An antibody Fv against an ArsR family transcriptional regulator

The surface covered by the binder, on an ArsR family transcriptional regulator from Nocardioidaceae, was largely helical, with acidic side chains and arginines lying beside a nonpolar loop. All structures and changes in binding described here were computed rather than measured.

Target sequence: MAYEALDCIGDPTRREILTLLRGGERSVRELTDELPVSQPAVSQHLKVLRGAGLVSSRTEGTRNLYRVDLDGLAGVRAWVDQFWDDALDSFVRYTEEKS

Starting Fv: VH: DVQLQESGPSLVKPSQTLSLTCSVTGDPESSPSRSWIRKFPGNRLEYMGFVTLEGLKYYNPSLKSRISITRDTSKNQYYLDLNSVTTEDTATYYCANRGRDYWGQGTLVTVSA VL: DIVLTQSPATLSVTPGNSVSLSCRASQSIDDYIHWYQQKSHESPRLLIKYADTLVSGIPSRFSGSGSGTDFTLSINSVETEDFGMYFCQQRKNKPYTFGGGTKLEIK

Here is the predicted structure of the unmutated complex.
Amino acid sequence: MAYEALDCIGDPTRREILTLLRGGERSVRELTDELPVSQPAVSQHLKVLRGAGLVSSRTEGTRNLYRVDLDGLAGVRAWVDQFWDDALDSFVRYTEEKS
Amino acid sequence: DVQLQESGPSLVKPSQTLSLTCSVTGDPESSPSRSWIRKFPGNRLEYMGFVTLEGLKYYNPSLKSRISITRDTSKNQYYLDLNSVTTEDTATYYCANRGRDYWGQGTLVTVSA
Amino acid sequence: DIVLTQSPATLSVTPGNSVSLSCRASQSIDDYIHWYQQKSHESPRLLIKYADTLVSGIPSRFSGSGSGTDFTLSINSVETEDFGMYFCQQRKNKPYTFGGGTKLEIK
Repeated sequence: MAYEALDCIGDPTRREILTLLRGGERSVRELTDELPVSQPAVSQHLKVLRGAGLVSSRTEGTRNLYRVDLDGLAGVRAWVDQFWDDALDSFVRYTEEKS
Repeated sequence: DVQLQESGPSLVKPSQTLSLTCSVTGDPESSPSRSWIRKFPGNRLEYMGFVTLEGLKYYNPSLKSRISITRDTSKNQYYLDLNSVTTEDTATYYCANRGRDYWGQGTLVTVSA
Repeated sequence: DIVLTQSPATLSVTPGNSVSLSCRASQSIDDYIHWYQQKSHESPRLLIKYADTLVSGIPSRFSGSGSGTDFTLSINSVETEDFGMYFCQQRKNKPYTFGGGTKLEIK
């Protein structure tokens, strides 16, 4: 789960899409306007992101609005936090040994 | 609210590189891509290209071999470099944010010997 | 590149009257057209997105219509602050291109 999301965000276009979506929901055409790739390419990136659980969509009228899926990001955050937790544990042991 | 301001030389000699800076203040949370647009004498507008936060770039094919757009996120600045200019590059140069809701004031650059 | 043809090149109007400005695309761009206003010594200002969506803060006397290749910007009851240049821009295909502009001036 976290590794699929990590592989997914290795692509700079997909990272830019996620960054754009931090500013609110956007349609495919709104995302395409801010990216150097075609609308079909943006749609394919969104499909990959959705499959990895990093974005979700809702229908508004005749268009889909995409947003970041925070639940899908939880695994990535937890994986990163393990590195931080390990550093804190090492710091605590260090201070206890010195006291 | 976002404010954009272009800066750089107002006069450039033919064959030199035109270099401009766009400074951004009051930026909203998702620092959007920055575009460069120019307006020629006679009111013709040309979209030049953009750079995104992740460093993705788009250049108008008419300028591809001569144009470079870059950014420095630590300074919140965006740059335009246009190589090998001619008098036909004389124009007012604007930077603009994502969606083109905000444009800078523009800076006139004259290319003259 | 997609060519946008704006007409007329100049439009003279008495304040209080209504006008329509035309933009025609060389191929279908669906509704992917924006309209800008540029007054003397000012930066362009976005008025309309995607053919008919009025930008927040723009007076309601401005409206847009059209789809495909033929688009119109309408100003109902022109005010003195509306005089200046108007440009359409297509955003269907890169490079994004602009029309040649229509100058709206006092009659």

Numbering ran sequentially along each chain, without an antibody scheme. Binder residues are labelled heavy or light, and all others belong to the target. Initially, heavy CDR-H2 lay across E16 and P36, while the light chain met R29 and D33.

The variant with R to M at heavy position 98 and T to E at light position 53 looked, in prediction, like a better binder than the start and became the current lead. Heavy M98 gave up the arginine's packing against E34, while light E53 formed a salt bridge to R29 where threonine had made no lasting contact. Neither mutation was tested alone.

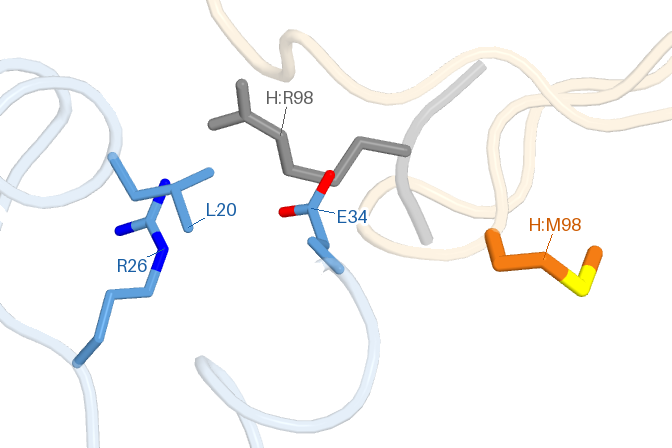
R to M at heavy position 98, with the old side chain gray, the new one orange and target L20, R26 and E34 blue. Only one of the repeated predictions is pictured each time, with dashes for its possible hydrogen bonds; some don't hold up in repeat predictions, and the text doesn't count them.

With L to V at heavy position 56, N to D at heavy 97, Y to D at light 50 and Y to G at light 96 in place, the binder was predicted to fall far short of the current lead. Heavy V56 no longer reached T13 or E16, heavy D97 put negative charge beside E34, and light G96 lost the hydrogen bond and packing with D33. Light D50 gained a salt bridge to R29, but light E53 lost its own.

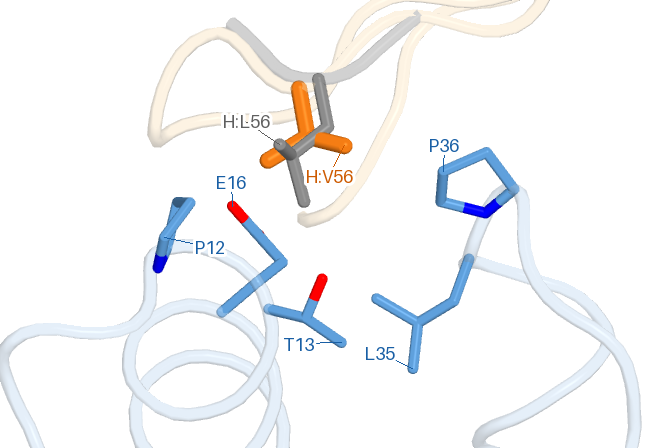
L to V at heavy position 56, with target P12, T13, E16 and P36.

Changing S to M at heavy position 33, F to Y at heavy 50, T to N at heavy 52 and D to E at light 31 rendered the modelled binder far less sticky. The original residues had engaged E16, R29 and E34 through P36. The variant could not be placed reliably on the target, so its contacts offered no explanation.

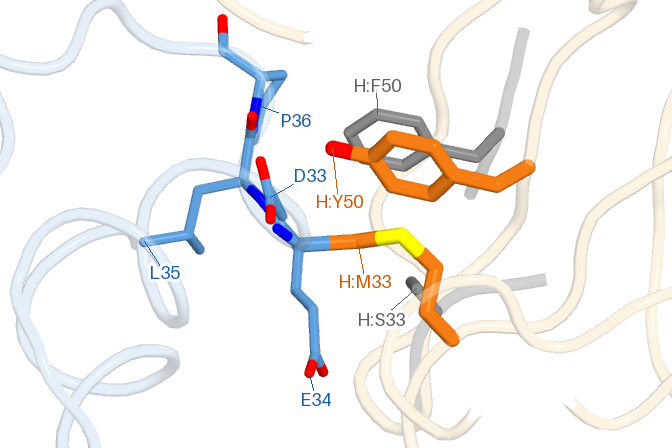
F to Y at heavy position 50 and S to M at heavy 33, with target D33 through P36.

Introducing L to P at heavy position 53, D to E at light 31, Y to D at light 32 and Y to F at light 96 was expected to lower binding sharply. Heavy P53 settled against T19. Light D32 paired with R29 but gave up the hydrogen bond to Q39, and light positions 31 and 53 lost their salt bridges, perhaps through competition for one arginine. Light F96 lacked the hydroxyl that had bonded to D33.

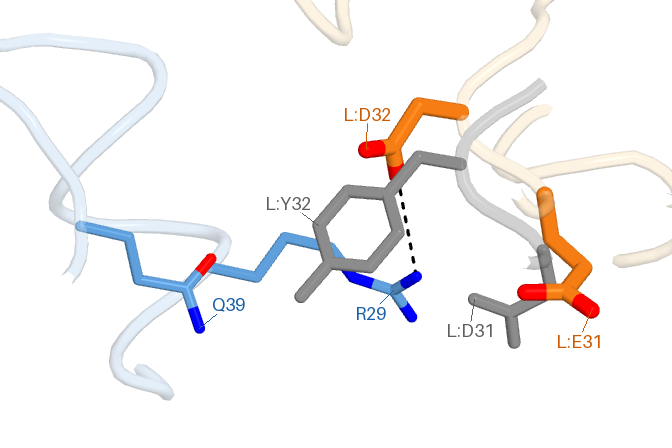
Y to D at light position 32 and D to E at light 31, with target R29 and Q39.

With Y to I at heavy position 58 and D to E at light 31 applied, predicted binding was reduced. Heavy I58 still rested on P36 and light E31 still paired with R29. At D33, light Y96 lost packing while light Y50 gained a hydrogen bond, leaving the cause unclear.

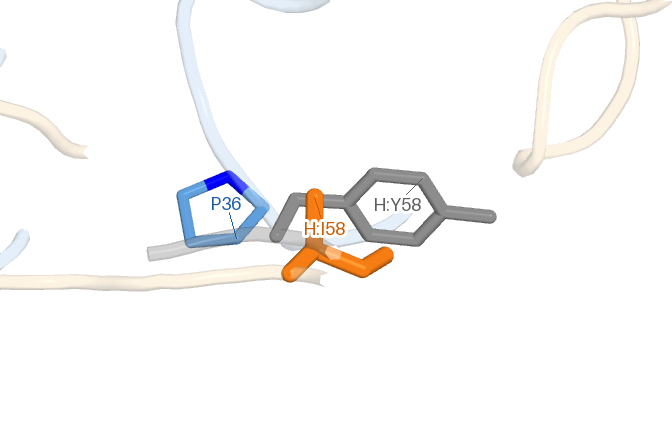
Y to I at heavy position 58, with target P36.

The variant with S to F at heavy position 33 looked like a worse binder than the current lead in the model. Phenylalanine still lay against E34 but could not replace the serine's hydrogen bond, suggesting that this site preferred a small polar side chain.

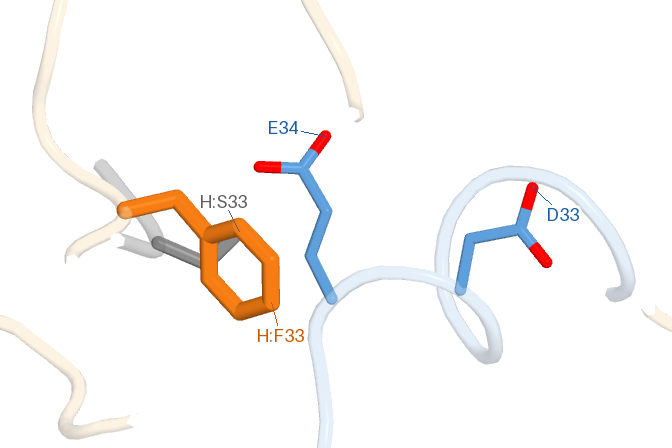
S to F at heavy position 33, with target D33 and E34.

With K to E at light position 92 in place, the binder was predicted to underperform the current lead. Neither side chain held a lasting contact with the target, but light E53 lost its salt bridge to R29, so the charge reversal may have acted indirectly.

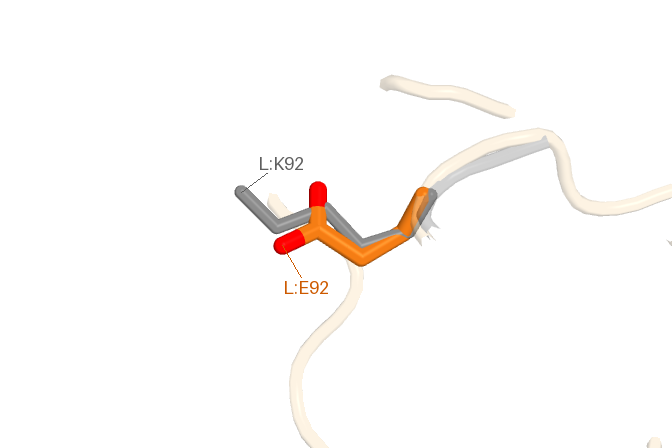
K to E at light position 92, with no target residue near enough to draw.

Changing S to G at heavy position 30 left the modelled binder about as sticky as before. Serine had made no persistent contact and glycine only grazed G23 and R26. The current lead was retained.

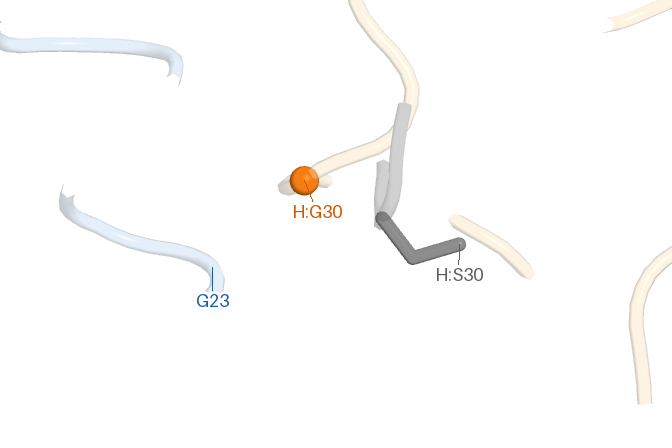
S to G at heavy position 30, with target G23.

Introducing L to M at heavy position 56 was expected to leave binding essentially intact. Methionine, also long and nonpolar, lost P12 but preserved the leucine's packing against T13, E16 and P36. The current lead again stood.

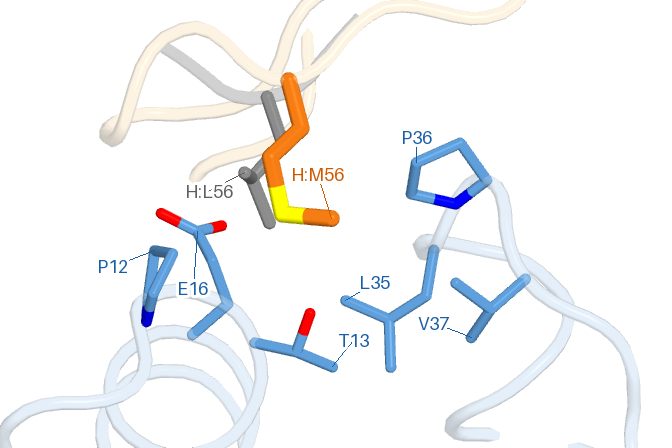
L to M at heavy position 56, with target P12, T13, E16 and P36.

With S to Y at heavy position 33 and Y to K at light 96 applied, computed binding was reduced. Light K96 exchanged the ring's packing on D33 for a salt bridge and bonded to that residue's backbone. Heavy Y33, like the earlier phenylalanine, lost the hydrogen bond to E34, although either mutation could have contributed.

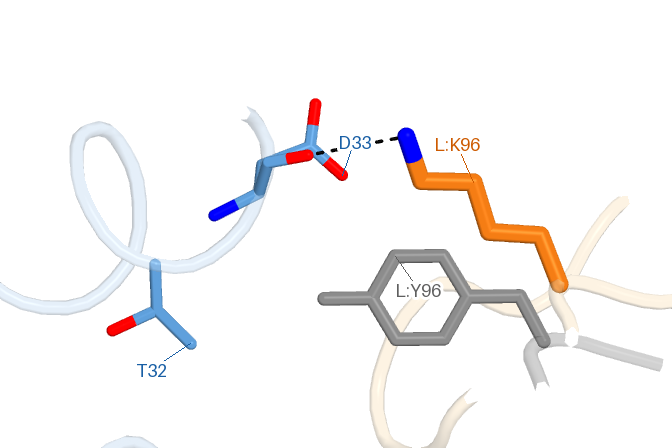
Y to K at light position 96, with target T32 and D33.

The variant with T to S at heavy position 52, Y to F at heavy 58, Y to K at light 50 and E to W at light 53 looked far worse than the current lead in predicted binding. The heavy mutations preserved contacts with E16 and P36. Light K50, however, lost the tyrosine's packing on R29, light W53 merely brushed R63, and the salt bridges from light positions 31 and 53 vanished. Removing an acid and adding a lysine plausibly suited this basic patch poorly.

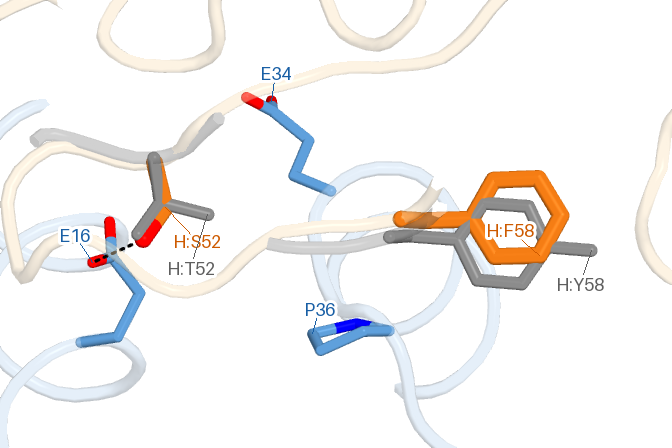
T to S at heavy position 52 and Y to F at heavy 58, with target E16, E34 and P36.

With S to G at heavy position 30, L to P at heavy 53, L to M at heavy 56 and G to Y at heavy 99 in place, the binder was predicted to outbind the current lead, and replaced it. Heavy P53 packed against T19 and L20, where leucine had only skimmed the helix. Heavy Y99 reached beyond the glycine's range to lie against R26 and hydrogen-bond to the E25 backbone. Meanwhile, heavy E54 traded its R15 salt bridge for a hydrogen bond to T19. The mutations at heavy 30 and 56 had each been neutral alone, which pointed toward the other two without isolating either.

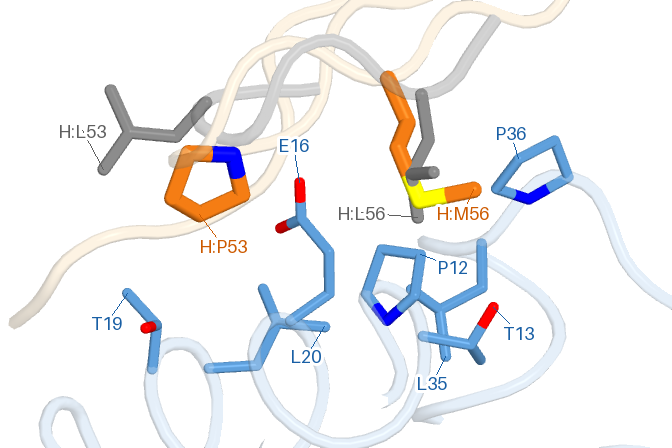
L to M at heavy position 56 and L to P at heavy 53, with target E16, T19, L20 and P36.

Changing E to L at heavy position 54 rendered the modelled binder stickier, and this variant became the current lead. Leucine gave up the hydrogen bond to T19 but kept the backbone bond to E16 and packed across R15, E16 and T19. It probably suited their nonpolar portions while removing a negative charge beside E16.

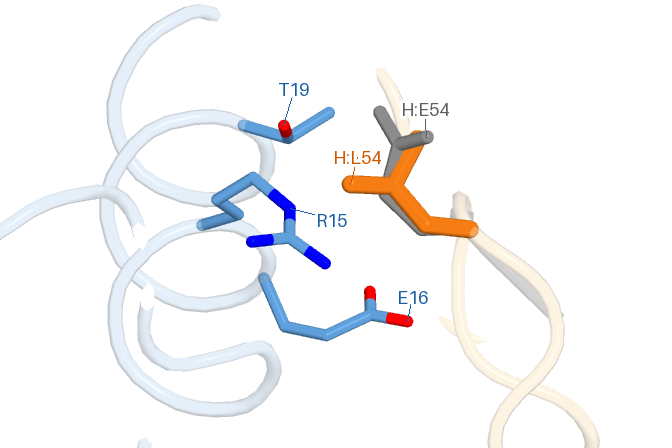
E to L at heavy position 54, with target R15, E16 and T19.

Introducing T to P at heavy position 52, Y to F at heavy 99, K to G at light 94 and Y to H at light 96 was expected to lower binding greatly. Heavy P52 and F99 still packed against the target but lost their hydrogen bonds to E16 and E25, respectively. Light G94 released the backbone of T32, L35 and V37, and light H96 scarcely reached D33. The combined loss of polar contacts was a likely cause.

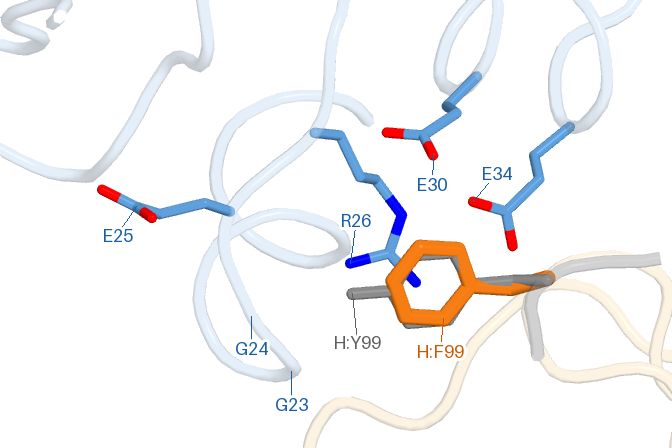
Y to F at heavy position 99, with target E25, R26 and E34.

With E to N at light position 53 applied, predicted binding was roughly maintained, and the current lead was kept. The glutamate had by then paired with R63 instead of R29, whereas asparagine made no stable contact. That salt bridge apparently contributed little.

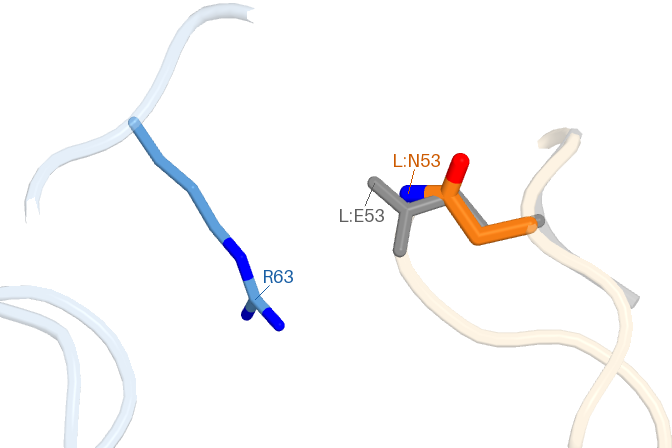
E to N at light position 53, with target R63.

The variant with E to G at heavy position 29 and Y to H at light 96 looked neither better nor worse than the current lead in prediction and was not adopted. Heavy G29 grazed G23, where glutamate had made no lasting contact. Light H96 kept the packing on D33 without the hydrogen bond, hinting that this bond was dispensable here.

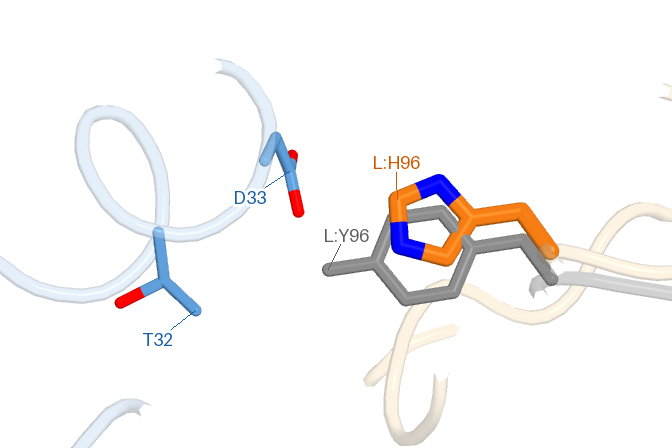
Y to H at light position 96, with target T32 and D33.

With S to P at heavy position 31, S to N at heavy 33, Y to R at heavy 99 and Y to F at light 96 in place, the binder was predicted to trail the current lead. Heavy P31 gained packing on T19 and R22, but heavy N33 kept only part of the serine's hydrogen bonding to E34, and light F96 lost its bond to D33. Heavy R99 formed a salt bridge with E30, perhaps offset by repulsion from nearby R26.

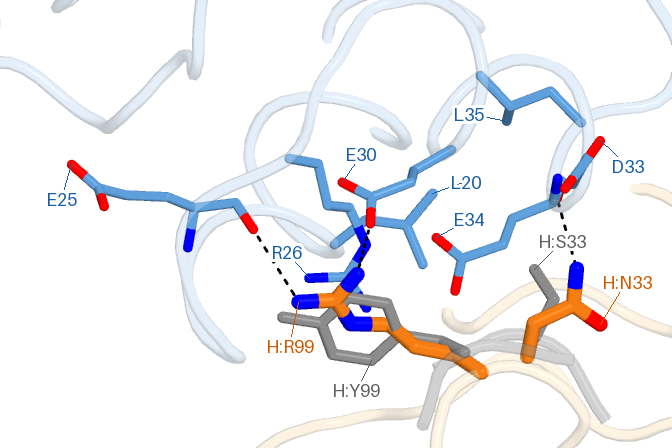
Y to R at heavy position 99 and S to N at heavy 33, with target E25, R26, E30 and E34.

The best design overall carried the new residues heavy G30, P53, L54, M56, M98 and Y99 and light E53, and was predicted to bind far better than the start.

Final Fv: VH: DVQLQESGPSLVKPSQTLSLTCSVTGDPEGSPSRSWIRKFPGNRLEYMGFVTPLGMKYYNPSLKSRISITRDTSKNQYYLDLNSVTTEDTATYYCANMYRDYWGQGTLVTVSA VL: DIVLTQSPATLSVTPGNSVSLSCRASQSIDDYIHWYQQKSHESPRLLIKYADELVSGIPSRFSGSGSGTDFTLSINSVETEDFGMYFCQQRKNKPYTFGGGTKLEIK

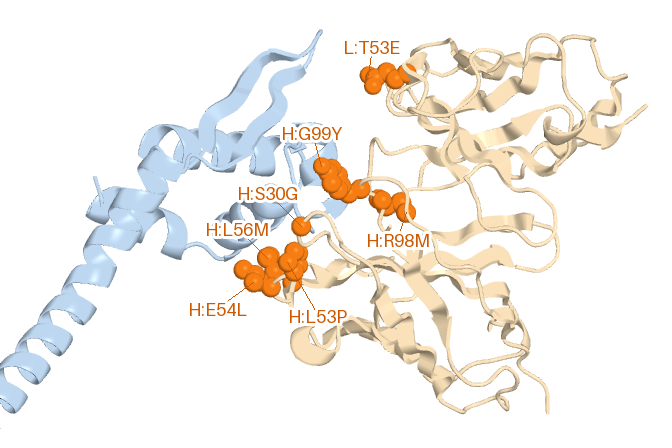
The final complex, with the target pale blue, the binder pale orange and side chains differing from the start as orange spheres.

The predictions favored nonpolar side chains at heavy 53, 54 and 56 over the helix from R15 to L20, with heavy T52 hydrogen-bonding to E16 and aromatic residues at heavy 50 and 58 against P36. They also favored a small serine at heavy 33 beside E34 and, within a group of mutations, tyrosine at heavy 99 by E25 and R26. The preferred designs surrounded R29 with light D31, Y32 and Y50, met D33 with light R91 and a ring at light 96, and held the target backbone through light K94. The predictions disfavored bulk at heavy 33 and glutamate at heavy 54 or light 92. Less certainly, since those mutations came in groups, they argued against disturbing the residues around R29, placing like charges together, or removing several hydrogen bonds at once.